# Nanobody substitutions against a hemerythrin-like protein

The target is a hemerythrin-like domain-containing protein from Chloroflexota.

Target sequence: MPGDLFNFEMEFRLGIREIDEEHACLVNMINTVHNLISSGSKEEARRYFKETLANYVDEHFTHEEAYMERIGFPQVEEHRLIHARFKQTMQEILPKIDSLDESAFRAALTDTYTWIIQHIGKTDRRYVSYQRP

Starting nanobody, numbered sequentially along the chain: QVQLQESGGGLVQPGGSLRLSCAASGFTFSIAMMSWVRQAPGEGREWVSSITAFLGFKYYADSVKGRFTIARDNVKNTLYLLMDSLKSDDTAVYYCAKTANYDVELGRYAYWGQGTQVTVSS

The two are predicted to dock like this:
């Protein structure tokens, strides 16, 4: 098998307690949207995506960037740009969420989950390896 | 039935460019995450790039980042790989691949095509 971008057998924990707790919360929020869709609570799933998940991602980015500044991570501005591009994409999709059919909404959720997991597993690990004495 | 047909490979000089295409049918392309995977002679398959279905997030292997661009056309049900600044190490058969599922547990490939040969030599 080719090497998969999304190897879900990988450990998600970075070893930074407040960041790891927020990542676990993000995964739980994604699972909540999935469960709402599966239970037929379609309007609530879309509202939760727009209001709860999207806002928490923004809050998480703020906390993560503050952590990177605290430790003096040299590439914090590159990381902010990665966060900003994701936020811009979310801002473009949020007004459309209620008009998506079920398949398109599931695809948007899957895309969001994929981005978050890739970001945690690869991009965020770049500052974990960095330490200043 | 899922069908993926790659095309656009060929012989190219180092530093050259090539555009690969993958025509897709038998599934709803616009909601499928798609990938390019390559296999050099005598090697295992290597992931090259992926693009998400709806939001269009793009991912690249480090070996191709900055040189390759993945794109999709959901109207034509076609996946593309634009390859610039080609090197001899890019010589491989390139496969278009579809992921296995759409739930929050991602990262499996269910289907891929027959491949298209890319050869970079002077």
């Amino acid at each position: 098998m080719p090497g998969d971008l999304f190897n879900f057998e990988m450990e998600f924990r970075l070893g930074i307690r407040e960041i790891d707790e927020e990542h676990a919360c993000l995964v739980n929020m994604i699972n909540t949207v999935h469960n709402l869709i599966s239970s037929g609570s379609k309007e609530e799933a879309r509202r939760y995506f727009k209001e709860t998940l999207a806002n928490y991602v923004d809050e998480h980015f703020t906390h993560e960037e503050a952590y990177m500044e605290r430790i003096g991570f040299p590439q914090v501005e590159e990381h902010r740009l990665i966060h900003a591009r994701f936020k811009q994409t979310m801002q473009e999709i949020l007004p459309k969420i209620d008009s998506l059919d079920e398949s398109a909404f599931r695809a948007a959720l899957t895309d969001t989950y994929t981005w978050i997991i890739q970001h945690i597993g690869k991009t965020d690990r770049r500052y974990v390896s960095y330490q200043r004495p | 039935q899922v069908q993926l047909q790659e095309s656009g490979g060929g012989l190219v000089q180092p530093g050259g460019s090539l555009r690969l295409s993958c025509a897709a049918s038998g599934f709803t392309f616009s909601i499928a995450m798609m990938s390019w995977v390559r296999q050099a002679p005598g090697e295992g398959r290597e992931w090259v790039s992926s693009i998400t279905a709806f939001l269009g997030f793009k991912y690249y292997a480090d070996s191709v980042k900055g040189r390759f661009t993945i794109a999709r056309d959901n109207v034509k049900n076609t996946l593309y790989l634009l390859m610039d600044s080609l090197k001899s190490d890019d010589t491989a058969v390139y496969y278009c691949a579809k992921t296995a599922n759409y739930d929050v547990e991602l990262g499996r490939y269910a289907y891929w095509g027959q491949g298209t040969q890319v050869t970079v030599s002077s």

All structures and binding effects here are computed, and none has been tested in an experiment.

## CDR2 and the neighboring loops

What does F57L+L106I do to the starting nanobody? The candidate comes out far behind in the prediction. In CDR2, F57 lies against target F86, T89, D111 and W115, while L106 in CDR3 only grazes target T114. With both replaced, no reliable binding arrangement emerges. Losing the aromatic ring is a plausible cause, though the pair does not isolate it.

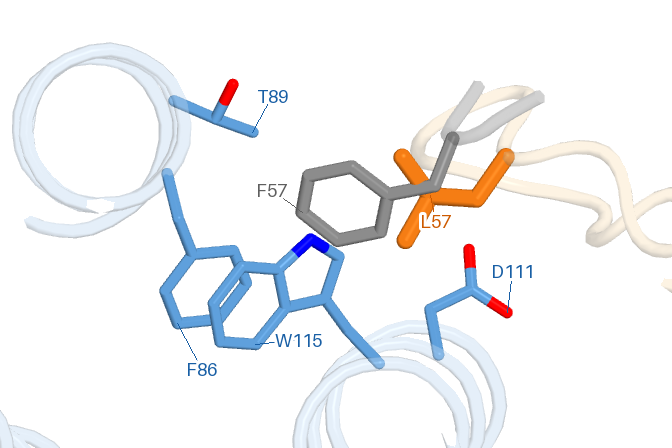
F57L beside target F86, T89, D111 and W115, with the old side chain gray, the new one orange and target residues blue. These views use one predicted model apiece and draw its polar contacts as dashes; the text counts only contacts that most of the models share.

How does F54G in CDR2 fare? It is expected to be a much weaker binder. F54 covers target I93, L100, A104, A107 and A108, and its backbone hydrogen-bonds to target D111. Glycine yields no dependable placement, probably because it leaves that nonpolar patch bare and loosens the loop.

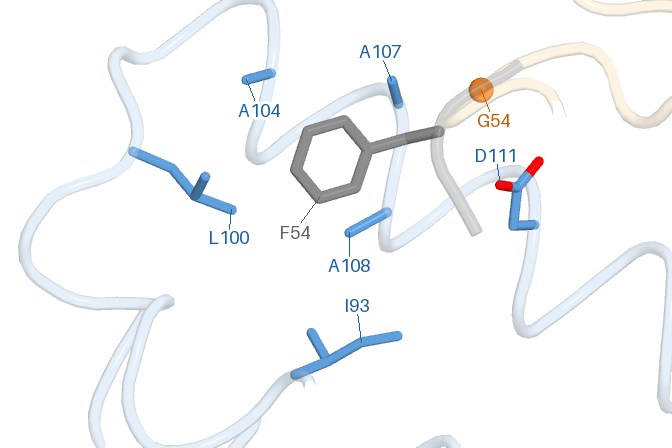
F54G with target I93, L100, A104, A107, A108 and D111.

What about I31R in CDR1? This candidate comes out ahead in the prediction and becomes the parent sequence, on which further substitutions are made. Isoleucine rests on target S103 and A107. Arginine stays against S103 and adds a hydrogen bond to it, suggesting that a polar group suits this spot. The nanobody also shifts on the target, so that bond may not be the whole explanation.

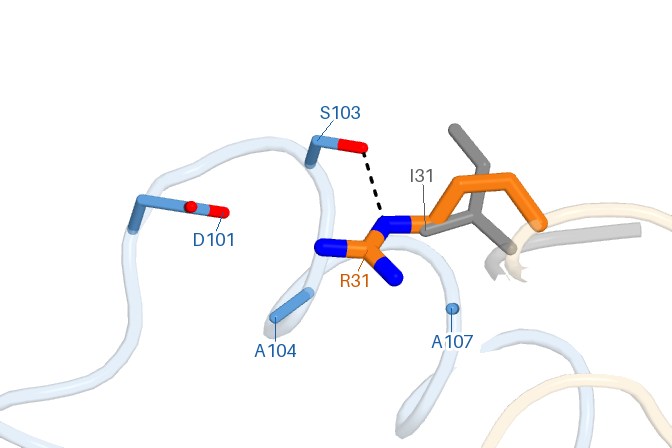
I31R near target D101, S103, A104 and A107.

Where does R31S+A53G stand? It is about level in the prediction, and the parent sequence stays. Serine gives up the bond to target S103 and just brushes A107. In CDR2, glycine loses alanine's backbone hydrogen bond to target D111. Meanwhile, binder Y59 gains contact with target W115, which may offset those losses.

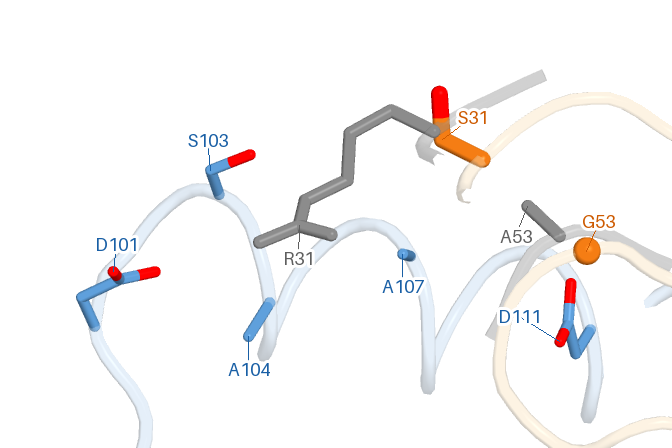
R31S+A53G with target D101, S103, A107 and D111.

What happens with F54R? A far weaker binder is expected, and the modeled complex is uncertain. Arginine is large, but it brings a charge to where phenylalanine meets target L100, A104, A107 and A108. Together with the glycine result, this suggests that the position needs nonpolar bulk.

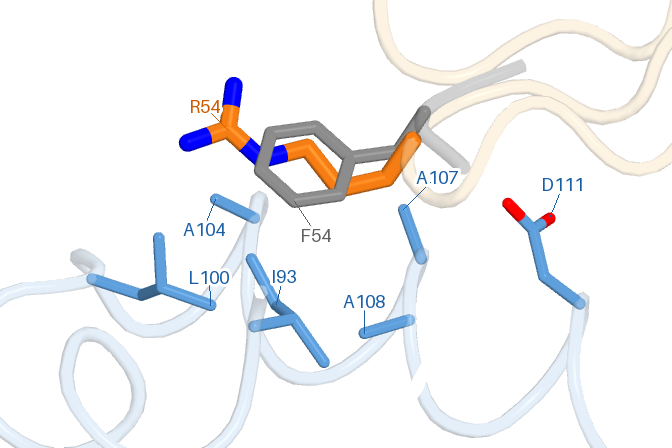
F54R beside target L100, A104, A107 and A108.

How does F54L+L106G compare? It comes out ahead in the prediction, and both substitutions enter the parent sequence. Leucine keeps target A104 and A108 and the backbone bond to D111, while letting go of L100 and A107. A smaller hydrophobic side chain thus seems sufficient. Binder position 106 has no lasting target contact before or after, but glycine could alter the shape of CDR3, so neither substitution can take sole credit.

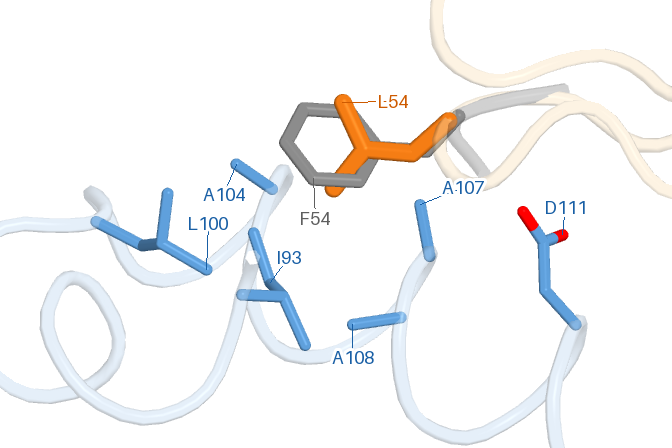
F54L among target L100, A104, A107, A108 and D111.

## CDR2 position 55

What follows from L55N? The candidate falls far behind in the prediction. L55 nestles among T89, I93, A108 and D111 on the target's helices, with a backbone hydrogen bond to D111. Asparagine is similar in size, yet no convincing complex forms in the model. Its polar amide is probably a poor match for this largely nonpolar site.

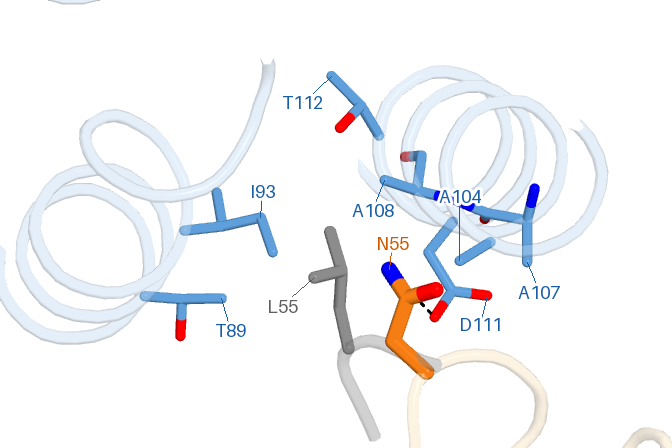
L55N with target T89, I93, A108 and D111.

And L55H? It is expected to be a weaker binder, though the drop is less severe. Histidine retains target T89 and D111, keeps the backbone bond and adds another hydrogen bond to D111. However, it loses target I93 and A108, while binder L54 and V104 part from target A104 and Q118, respectively. The extra bond apparently cannot repay the lost packing.

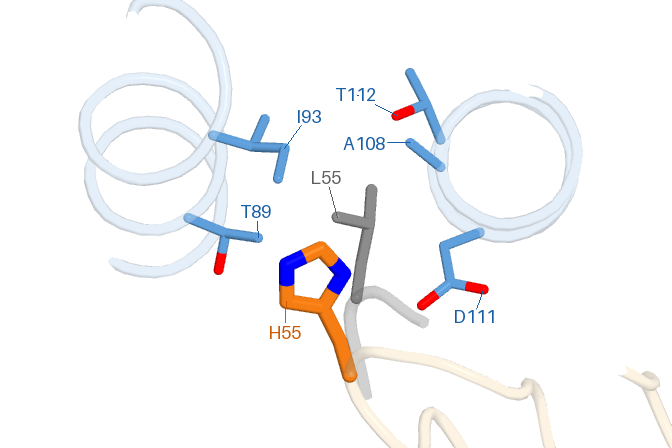
L55H beside target T89, I93, A108 and D111.

## CDR3 and the flanks of the CDR2 tip

What is the effect of N101F in CDR3? It comes out behind in the prediction. Asparagine has no consistent partner on the target, whereas phenylalanine meets target F6 and T110 and forms a backbone hydrogen bond to T114. These added contacts do not explain the result.

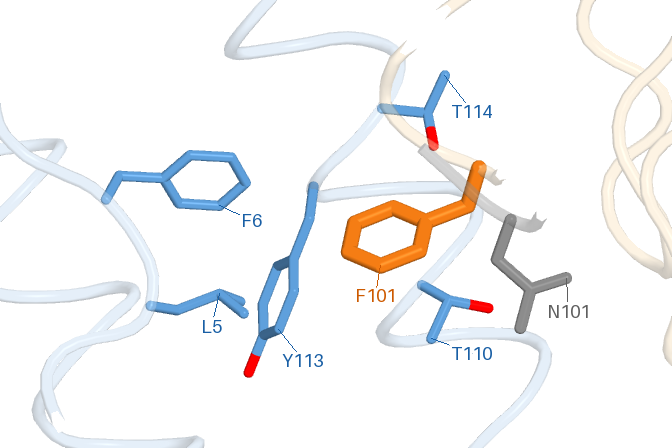
N101F near target F6, T110, Y113 and T114.

How does A53G fare alone? The prediction puts it behind the parent sequence. The backbone bond to target D111 again fades to a glancing touch, perhaps because glycine makes CDR2 more flexible. Binder L54 gains target A107 and binder N101 gains target T110, apparently without making up the difference. The earlier, level result involved R31S and a different parent sequence.

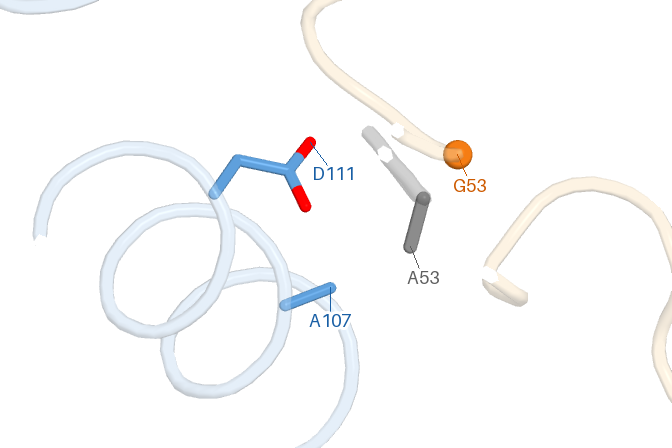
A53G with target A107 and D111.

What does Y59H do at the end of CDR2? This candidate is expected to be a much weaker binder. Tyrosine lies against target T114 and Q118; histidine keeps Q118 but trades T114 for W115. The smaller ring may cover this stretch of helix less well, although the contacts hardly account for so large a drop.

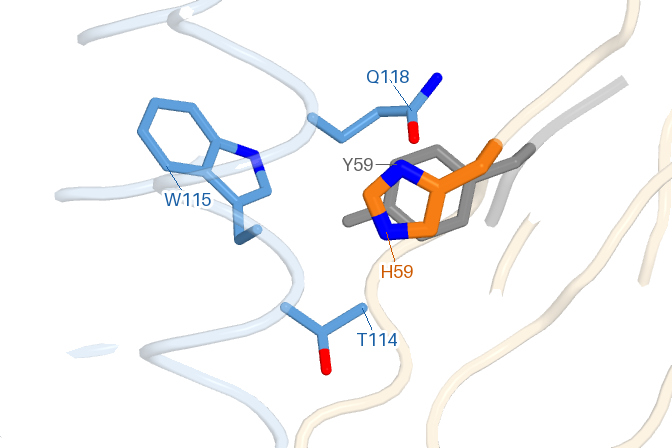
Y59H beside target T114, W115 and Q118.

## The loops along the target's helices

What comes of R31F+T52Y? It lands far behind in the prediction, with no trustworthy placement. Phenylalanine cannot supply arginine's side-chain hydrogen bonding near target S103. In CDR2, the compact T52 bonds to target D111 and fits against D111 and T114, where tyrosine may be too bulky. Either substitution, or both, could be responsible.

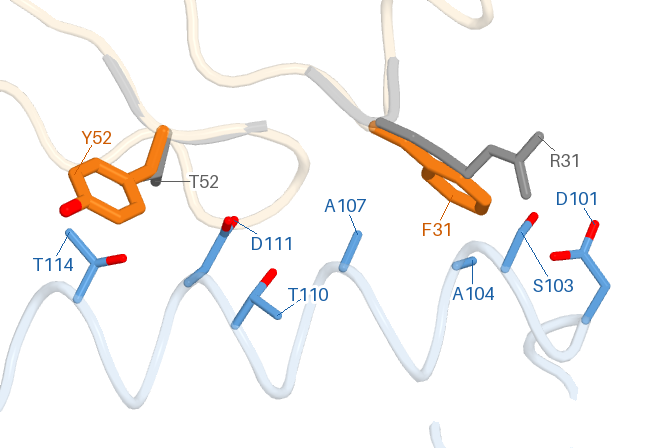
R31F+T52Y laid onto the parent sequence's pose, with target S103, D111 and T114.

How about F57R+V104Y? Much weaker binding is expected, and the model finds no secure fit. Arginine puts a charge where F57 meets the target's aromatic F86 and W115, while tyrosine enlarges a CDR3 residue that rests on target Q118. Their effects cannot be separated here.

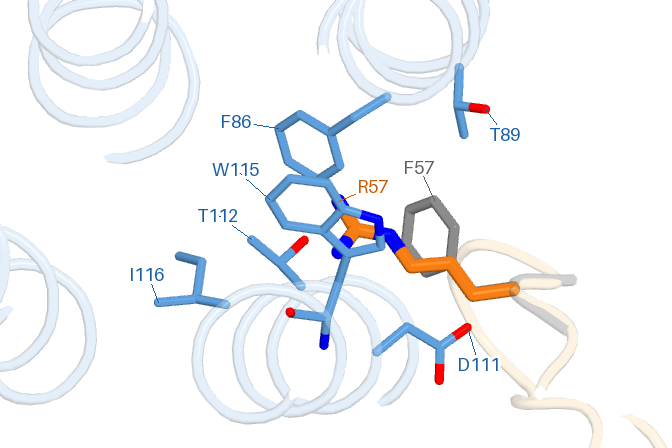
F57R laid onto the parent sequence's pose, with target F86, T89, D111 and W115.

Where does F57H place? It comes out far behind in the prediction. Histidine still touches target F86, T89 and W115 and even hydrogen-bonds to T89, but it no longer lies against D111. This single substitution suggests that the site prefers a nonpolar aromatic ring, in keeping with the paired leucine and arginine candidates.

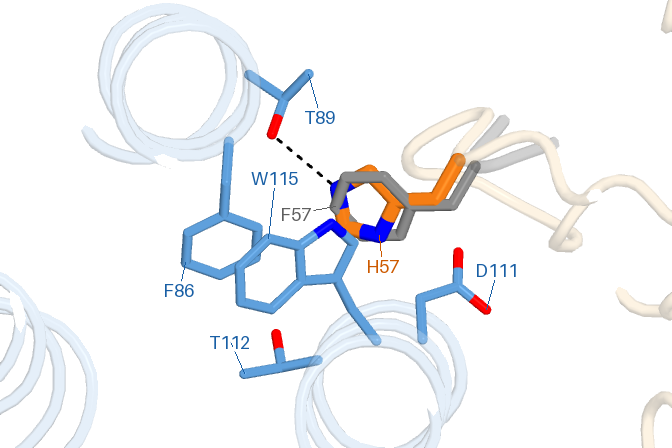
F57H among target F86, T89, D111 and W115.

What does L55S bring? It is expected to be a far weaker binder, with no well-defined position on the target. Short, polar serine probably cannot fill leucine's space between target I93 and A108. As with asparagine and histidine, losing hydrophobic packing is the likely cost.

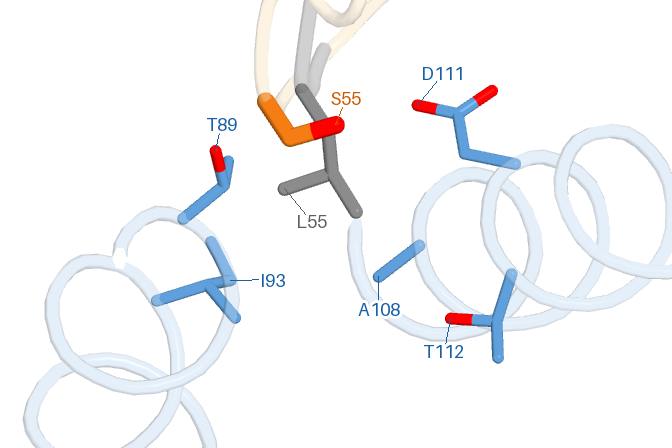
L55S with target T89, I93, A108 and D111.

## The base of CDR3

How does T99N turn out? It comes out ahead in the prediction and is kept. Neither threonine nor asparagine has sustained contact with the target. Elsewhere, binder Y102 gains a backbone hydrogen bond to target T114, while binder L54 loses touch with target A104. The benefit may be indirect, arising from how CDR3 is held.

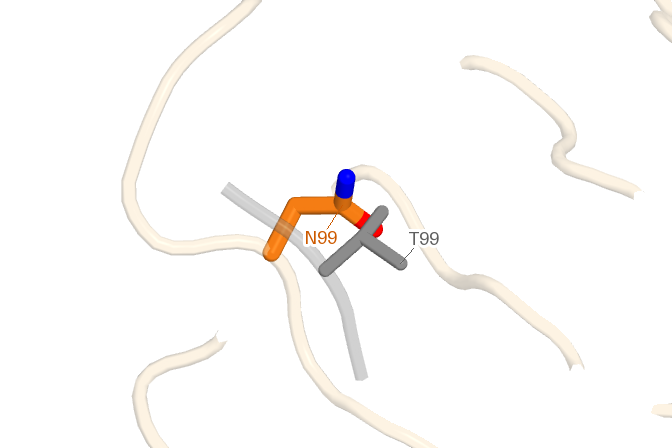
T99N, with no target residue close enough to be drawn.

## The whole interface

The best candidate in the series carries I31R+F54L+T99N+L106G and is expected to be a much stronger binder than the starting nanobody.

Final sequence: QVQLQESGGGLVQPGGSLRLSCAASGFTFSRAMMSWVRQAPGEGREWVSSITALLGFKYYADSVKGRFTIARDNVKNTLYLLMDSLKSDDTAVYYCAKNANYDVEGGRYAYWGQGTQVTVSS

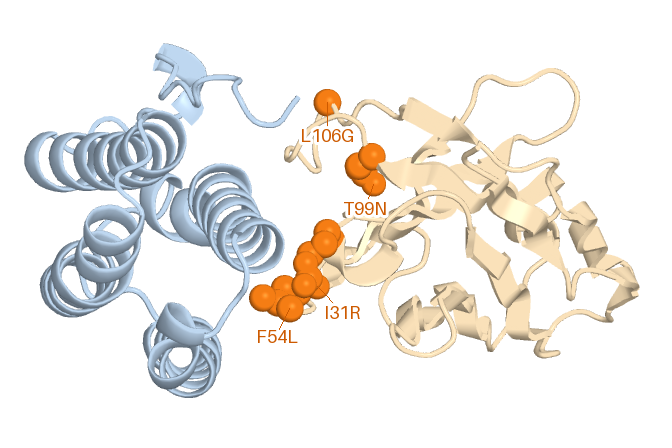
The final complex, with the target pale blue, the binder pale orange and side chains that differ from the start as orange spheres.

What does this target want from a binder? The predictions favor a CDR2 gathered around target D111, which hydrogen-bonds to binder T52 and the backbones of A53, L54 and L55. Nonpolar side chains surround those bonds: leucine at 54 against target A108, leucine at 55 against target I93 and A108, and phenylalanine at 57 against target F86 and W115. Tyrosine at 59 covers target T114 and Q118.

The confidently modeled final complex also has support around this core. Binder R31 hydrogen-bonds to target S103 and forms a salt bridge with target D101, while framework D62 pairs with target K122. With asparagine at binder position 99, Y102 lies against target F6, T110 and Y113 and bonds to T114.

The predictions argue against glycine at binder positions 53 or 54, arginine at 54, polar residues at 55, histidine at 57 or 59, and phenylalanine at 101. At 55 and 57 especially, they favor keeping hydrophobic packing over trading it for an extra hydrogen bond.